Researcher: The target is the hydrogenase maturation protease from Ammonifex.

Target sequence: MKLVEAIGKKFRAKKNVLVIGVGNAYRSDDAVGLVAARRIAEKGLTDVEVVNQTGDGAALIELWQDAGTVILVDIVQADAQPGSIHRFEAGVRPVPEEYFHYSTHLFGVAEAVELARALKKLPPRLIVYGVKGKDLSPGTNLSPEVEAAVPEVVDRALQDIHAAGATGELH

Starting minibinder: NKDEDIDKLIDKAAEVFDELELNVDKEEVMKVARRIAERVYKKHGPKALDELFEDFKKLFELQKKFEEEQAKKKKQ

Backbone model:
């Protein structure tokens, strides 16, 4: 075991809100979650931690188990227009597994949510945003439709972040 | 074959679950684990099931650690 890793985990400040950007920066629209997460991180919000993930389900469960509110942004495969935004309250009902693509990992977001539910490891609130992609070929640019969706998904995530502050104070 | 490989994985996962004496619904956990194993097999083939088992084992061990920490907090 690496002592530095153990110490780092012990000293990492826990935040009330965790934002997870899911994606692959080199697969065009598959970077949308990473782009949205970066925009949120650039706001410099206190009590918000922003992390990137490739979508590995086991890593997601380990990451979110201690957070109060989790906001995750990922690409989806939906029968909808490119750039459409789909919001799921994962603590209330299952996330539709057919909406979330499987990357090179063993299991992804939808499976992670259901396993965490069975293990009682869902955070008190888990919000999942899916952006309908268009282009998944190799590349570093979002398609115009998906790029145009980023400001809206960021705005909606910021609203959820603000609600988490107000909701967490008095209940 | 697929069914035998998945059954073997689930049996091993259930043994770990039982040894850890987790305070969660075993039947529900194993049902979800089997659905995941079926999807992993379909997408990645049988050799990925060993890796999946290690993920399940790690998650069950983390669950046990969490339950022990909660029990200690109640004593305080």
């Amino acid at each position: 075991m690496k002592l530095v890793e153990a110490i780092g985990k012990k000293f990492r400040a826990k935040k009330n809100v965790l934002v997870i950007g899911v994606g692959n920066a080199y697969r065009s629209d598959d970077a949308v979650g990473l782009v949205a997460a970066r925009r949120i991180a650039e706001k410099g919000l206190t009590d918000v931690e922003v992390v990137n993930q490739t979508g590995d389900g086991a890593a997601l469960i380990e990451l979110w188990q201690d957070a109060g509110t989790v906001i995750l942004v990922d690409i989806v495969q939906a029968d909808a227009q490119p750039g459409s935004i789909h919001r799921f309250e994962a603590g209330v009902r299952p996330v539709p597994e057919e909406y979330f693509h499987y990357s090179t990992h063993l299991f992804g977001v939808a499976e992670a949510v259901e396993l965490a539910r069975a293990l009682k490891k869902l955070p008190p609130r888990l919000i999942v945003y899916g952006v309908k992609g268009k282009d998944l070929s190799p590349g570093t640019n979002l398609s115009p439709e998906v790029e145009a969706a980023v400001p809206e998904v960021v705005d909606r995530a910021l609203q959820d972040i603000h609600a988490a502050g107000a909701t967490g104070e008095l209940h | 074959n697929k069914d035998e490989d998945i059954d073997k994985l689930i049996d091993k996962a259930a043994e770990v679950f039982d040894e850890l004496e987790l305070n969660v619904d075993k039947e529900e956990v194993m049902k979800v684990a089997r659905r995941i194993a079926e999807r992993v097999y379909k997408k990645h083939g049988p050799k990925a099931l060993d890796e999946l088992f290690e993920d399940f084992k790690k998650l069950f061990e983390l669950q046990k650690k969490f339950e022990e920490e909660q029990a200690k907090k109640k004593k305080q």

Modeller: Every structure and binding outcome here is predicted, and none is measured.

Researcher: Does binding drop with E to A at position 28 and Q to M at position 63 of the binder?

Modeller: No, predicted binding stays level, so neither is kept. In helix 3, M63 adds target I61 and L119 to glutamine's contact with K121, without evident benefit. Position 28 only grazes target A118 either way.

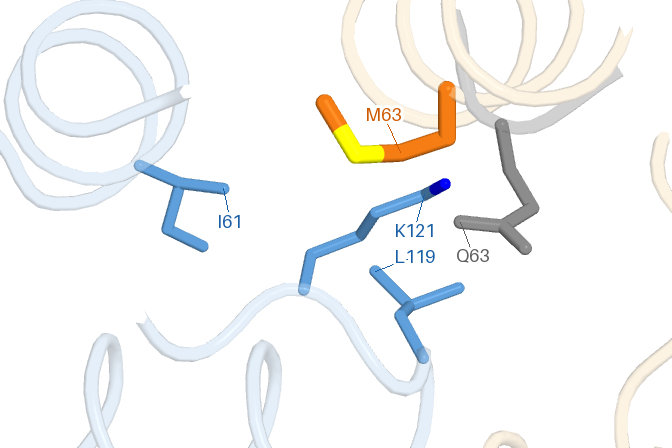
Q to M at position 63, old side chain gray and new orange, with target I61, L119 and K121 in blue. Throughout, dashed lines are the polar contacts of just the one model drawn; the text counts only contacts that most of the models share.

Researcher: Are R to I at position 39 and F to Q at position 60 bad news?

Modeller: Neither good nor bad in the predictions, and both are dropped. In helix 2, I39 loses the salt bridges to target E97 and E111, suggesting they are dispensable. Neither residue at 60 makes a lasting contact.

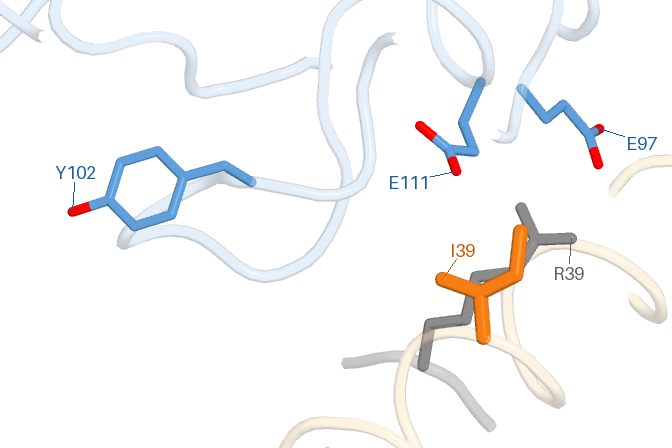
R to I at position 39, with target E97, Y102 and E111.

Researcher: Should I prioritize N to K at position 23 with K to R at position 58?

Modeller: Yes, predicted binding rises, making this the best design so far. In helix 3, R58 forms a salt bridge to target E62 that lysine lacked, while loop position 23 stays unengaged. The bridge may help, but its effect isn't isolated.

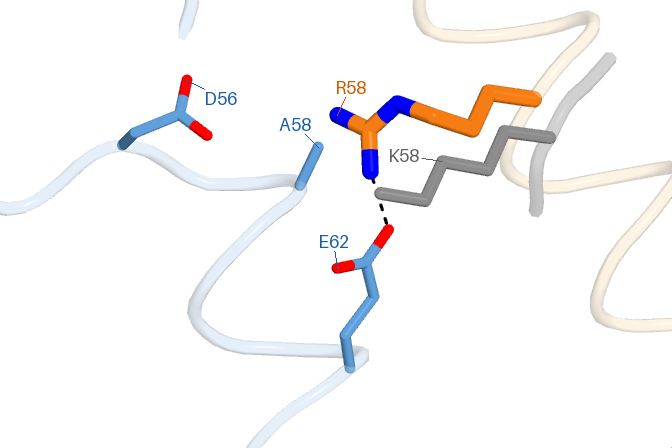
K to R at position 58, with target D56, A58 and E62.

Researcher: Claim: V to F at position 24, A to R at position 48 and E to I at position 51 improve on that. Agree?

Modeller: Disagree; predicted binding is far worse. Loop residue F24 reaches target K120 as well as L119, and R48 and I51 lie against target L106. However, binder Q63 loses its hold on L119, perhaps crowded out by the ring.

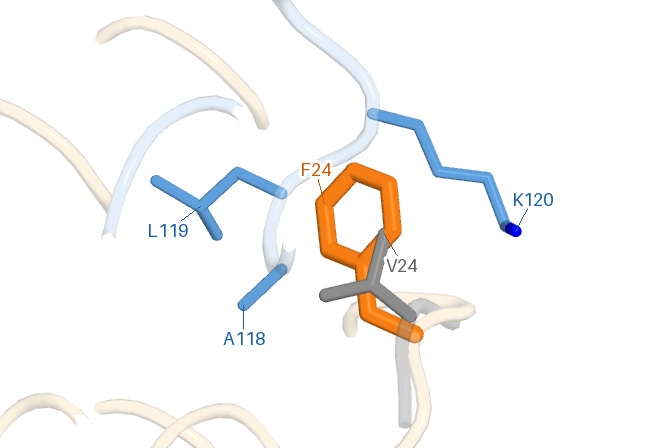
V to F at position 24, with target A118, L119 and K120.

Researcher: Does binding fall with L to R at position 52 and L to P at position 59?

Modeller: Yes, it is predicted to fall steeply. R52 trades target F107 for L106 and a salt bridge to D56. P59 still meets target A58 and I61, but proline probably strains helix 3.

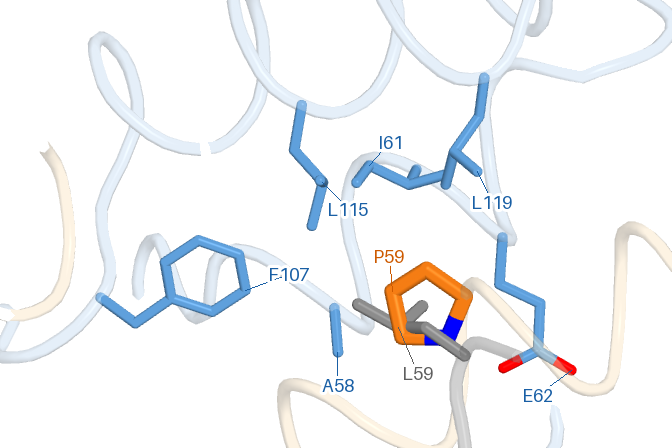
L to P at position 59, with target A58, I61 and L115.

Researcher: Are R to L at position 58 and L to A at position 59 bad news?

Modeller: Neither good nor bad for computed binding, so neither stays. L58 exchanges the bridge to target E62 for contact with A58, and A59 barely reaches the target. New packing on target L106 and F107 may compensate.

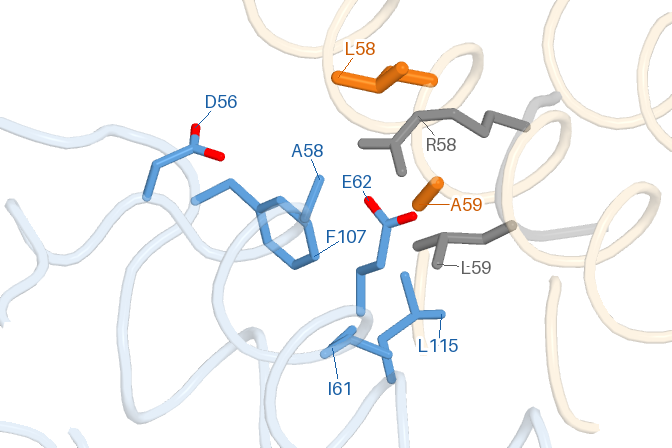
L to A at position 59 and R to L at position 58, with target A58, I61 and E62.

Researcher: Should I prioritize D to N at position 55 with Q to F at position 63?

Modeller: No, predicted binding falls. N55 removes a negative charge beside target D56, but F63 cannot make glutamine's hydrogen bonds to target K121 and the L119 backbone. Binder I36 also slips off target F107 and L115, so the cause is unclear.

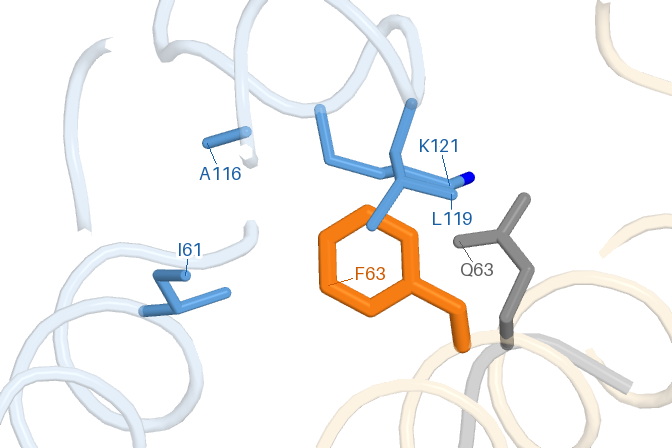
Q to F at position 63, with target I61, L119 and K121.

Researcher: Claim: V to N at position 32 with V to L at position 40 beats the best design so far. Agree?

Modeller: Disagree; the prediction is far worse, with no reliable placement of the binder. V32 had rested on target E114 and L115, and V40 on L106. A polar amide may suit L115 poorly, but there are no trustworthy new contacts to inspect.

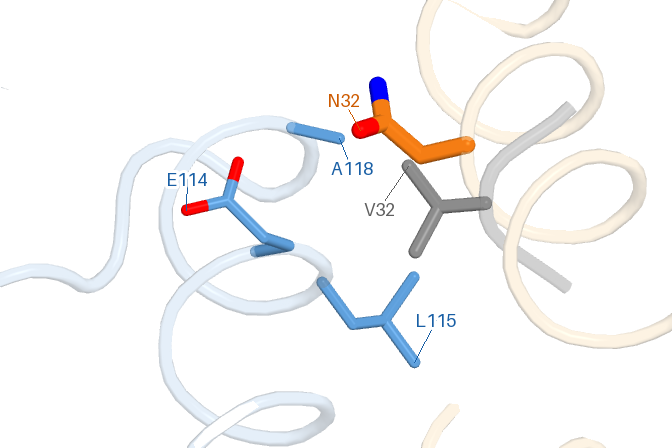
V to N at position 32, with target E114, L115 and A118.

Researcher: Does binding drop with R to T at position 39, L to A at position 52 and Q to E at position 63?

Modeller: Yes, modelled binding drops. T39 loses the bridge to target E111, and A52 loses target F107. E63 pairs with target K121 but gives up L119. The lost packing may outweigh that charge pair.

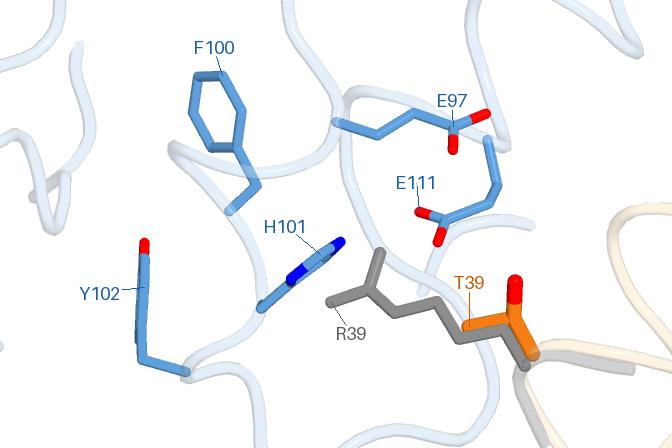
R to T at position 39, with target E97 and E111.

Researcher: Are R to F at position 39 and D to N at position 55 bad news?

Modeller: No, predicted binding is similar, and neither is kept. F39 rests on target H101 and E111 without a salt bridge, while N55 only brushes the target. Removing the charge beside target D56 again brings no evident gain.

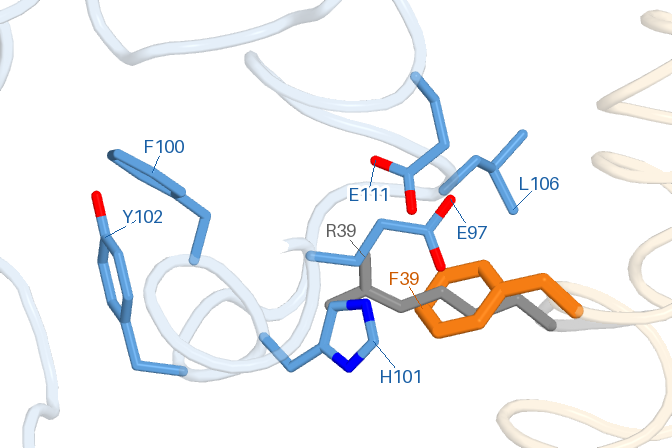
R to F at position 39, with target H101 and E111.

Researcher: Should I prioritize I to P at position 36 with R to H at position 58?

Modeller: No, expected binding falls sharply. P36 keeps target F107 and E111 but loses L115, and probably distorts helix 2. H58 replaces the salt bridge to target E62 with a hydrogen bond.

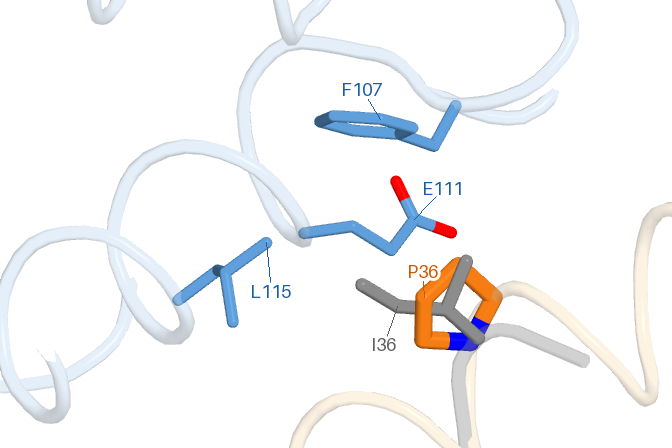
I to P at position 36, with target F107, E111 and L115.

Researcher: Claim: R to N at position 39 with V to L at position 40 binds better. Agree?

Modeller: Disagree; it is predicted to bind worse. N39 swaps the bridge to target E111 for a hydrogen bond to E97. L40 still touches target L106, but binder K43 and H44 lose hydrogen bonds to that loop's backbone, possibly because leucine needs more room.

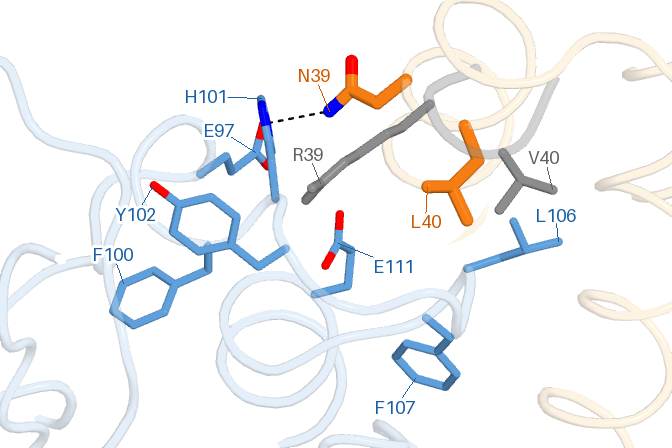
R to N at position 39 and V to L at position 40, with target E97, L106 and E111.

Researcher: Does binding decline with E to Q at position 69 and K to E at position 72?

Modeller: No, it holds level in the predictions, and neither carries forward. These positions, late in helix 3, have no persistent target contact before or after.

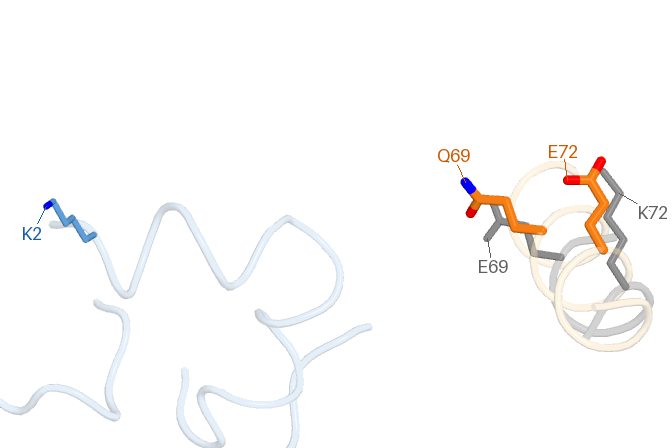
E to Q at position 69 and K to E at position 72, with target K2.

Researcher: Are L to Y at position 59 and E to Q at position 69 bad news?

Modeller: Yes, very bad for predicted binding. Y59 adds target G57, F107 and L115 to leucine's A58 and I61, but binder I36, R39 and K43 lose contacts. Since Q69 remains unengaged and seemed harmless before, tyrosine's bulk probably displaces helix 2.

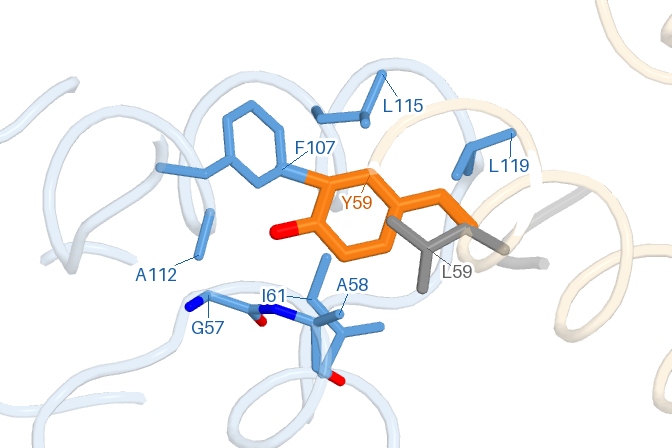
L to Y at position 59, with target A58, I61, F107 and L115.

Researcher: Should I prioritize K to R at position 43 with Q to A at position 63?

Modeller: Yes, computed binding rises, and both join the best design so far. Lysine bonded to the backbone of target H101 and S103; R43 bonds to H101 and the L106 backbone, and bridges to E111. A63 gives up glutamine's hydrogen bonds. Either substitution could drive the gain.

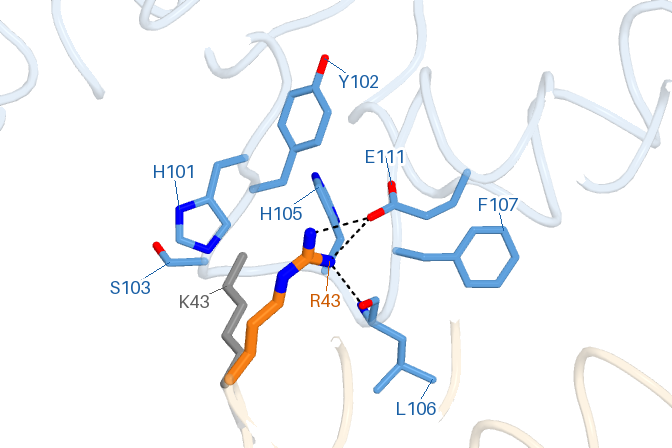
K to R at position 43, with target H101, L106 and E111.

Researcher: Claim: D to F at position 55, R to L at position 58 and Q to I at position 76 make a better variant. Agree?

Modeller: Disagree; modelled binding is worse. F55 gains target L106 and F107, but L58 loses the bridge to target E62, and binder R43 and H44 lose bonds to the target backbone. Those polar losses may dominate. Position 76 stays unengaged.

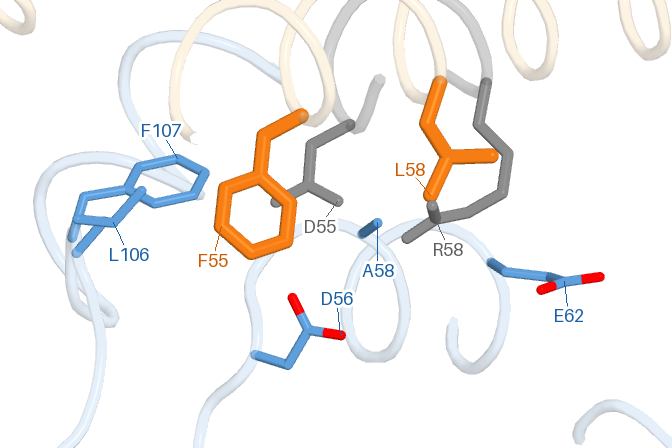
D to F at position 55 and R to L at position 58, with target E62, L106 and F107.

Researcher: Does binding drop with R to K at position 39, K to Y at position 65 and F to Y at position 66?

Modeller: No, it is predicted to rise, and all three are kept. Y66 retains target K121 and adds Q65 and D66, with a hydrogen bond to D66 that plausibly helps. K39 bridges target E97 and E111 rather than E111 and E114. Y65 makes no lasting contact, and binder R43 loses its bridge.

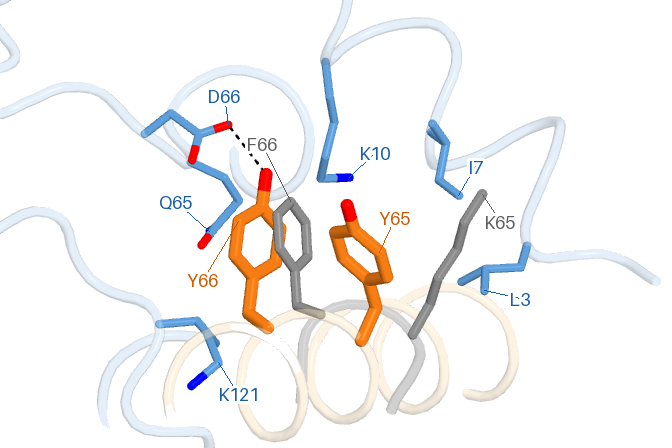
F to Y at position 66 and K to Y at position 65, with target Q65, D66 and K121.

Researcher: Are R to K at position 43 and R to K at position 58 bad news?

Modeller: Neither good nor bad as predicted, so the arginines stay. K43 keeps target Y102, adding a bond to its backbone and contact with S103. K58 loses target E62, suggesting that bridge isn't essential.

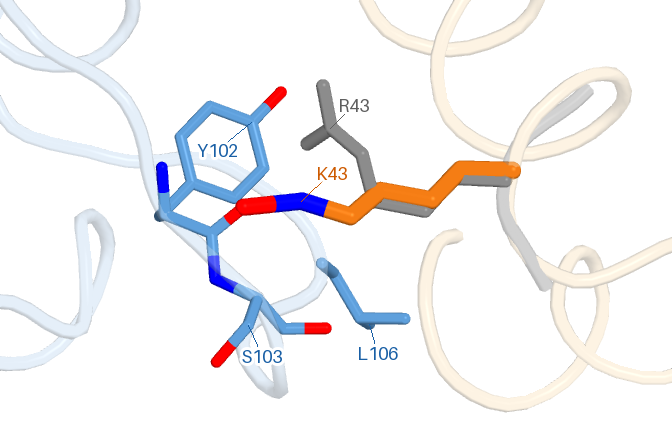
R to K at position 43, with target Y102, S103 and L106.

Researcher: Which design is best overall?

Modeller: The one carrying K23, K39, R43, R58, A63, Y65 and Y66. It is predicted to bind far better than the start, with a confidently modelled interface.

Final sequence: NKDEDIDKLIDKAAEVFDELELKVDKEEVMKVARRIAEKVYKRHGPKALDELFEDFKRLFELAKYYEEEQAKKKKQ

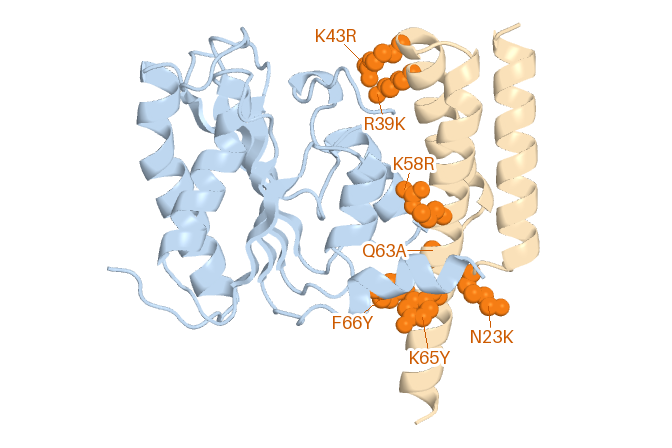
The final complex, target pale blue and binder pale orange, with side chains that differ from the start as orange spheres.

Researcher: What does this target want from a binder?

Modeller: The predictions favor a closely fitted hydrophobic core. Binder V24, V29, V32, F56 and F60 cover target L115, A118 and L119; binder I36, V40 and L52 cover target L106 and F107; and binder L59 meets target A58 and I61.

Around that core, they favor basic side chains at binder 35, 39 and 58 facing target E97, E111 and E62, though individual bridges appear replaceable. They also favor binder R43 and H44 along the target loop from Y102 to L106, a small residue at 63, and tyrosine at 66 reaching target D66.

They disfavor proline in the contacting helices, extra bulk at binder 24, 40 or 59, a polar residue at 32, and alanine or arginine at 52. Because the substitutions come in groups, each of these preferences is an inference.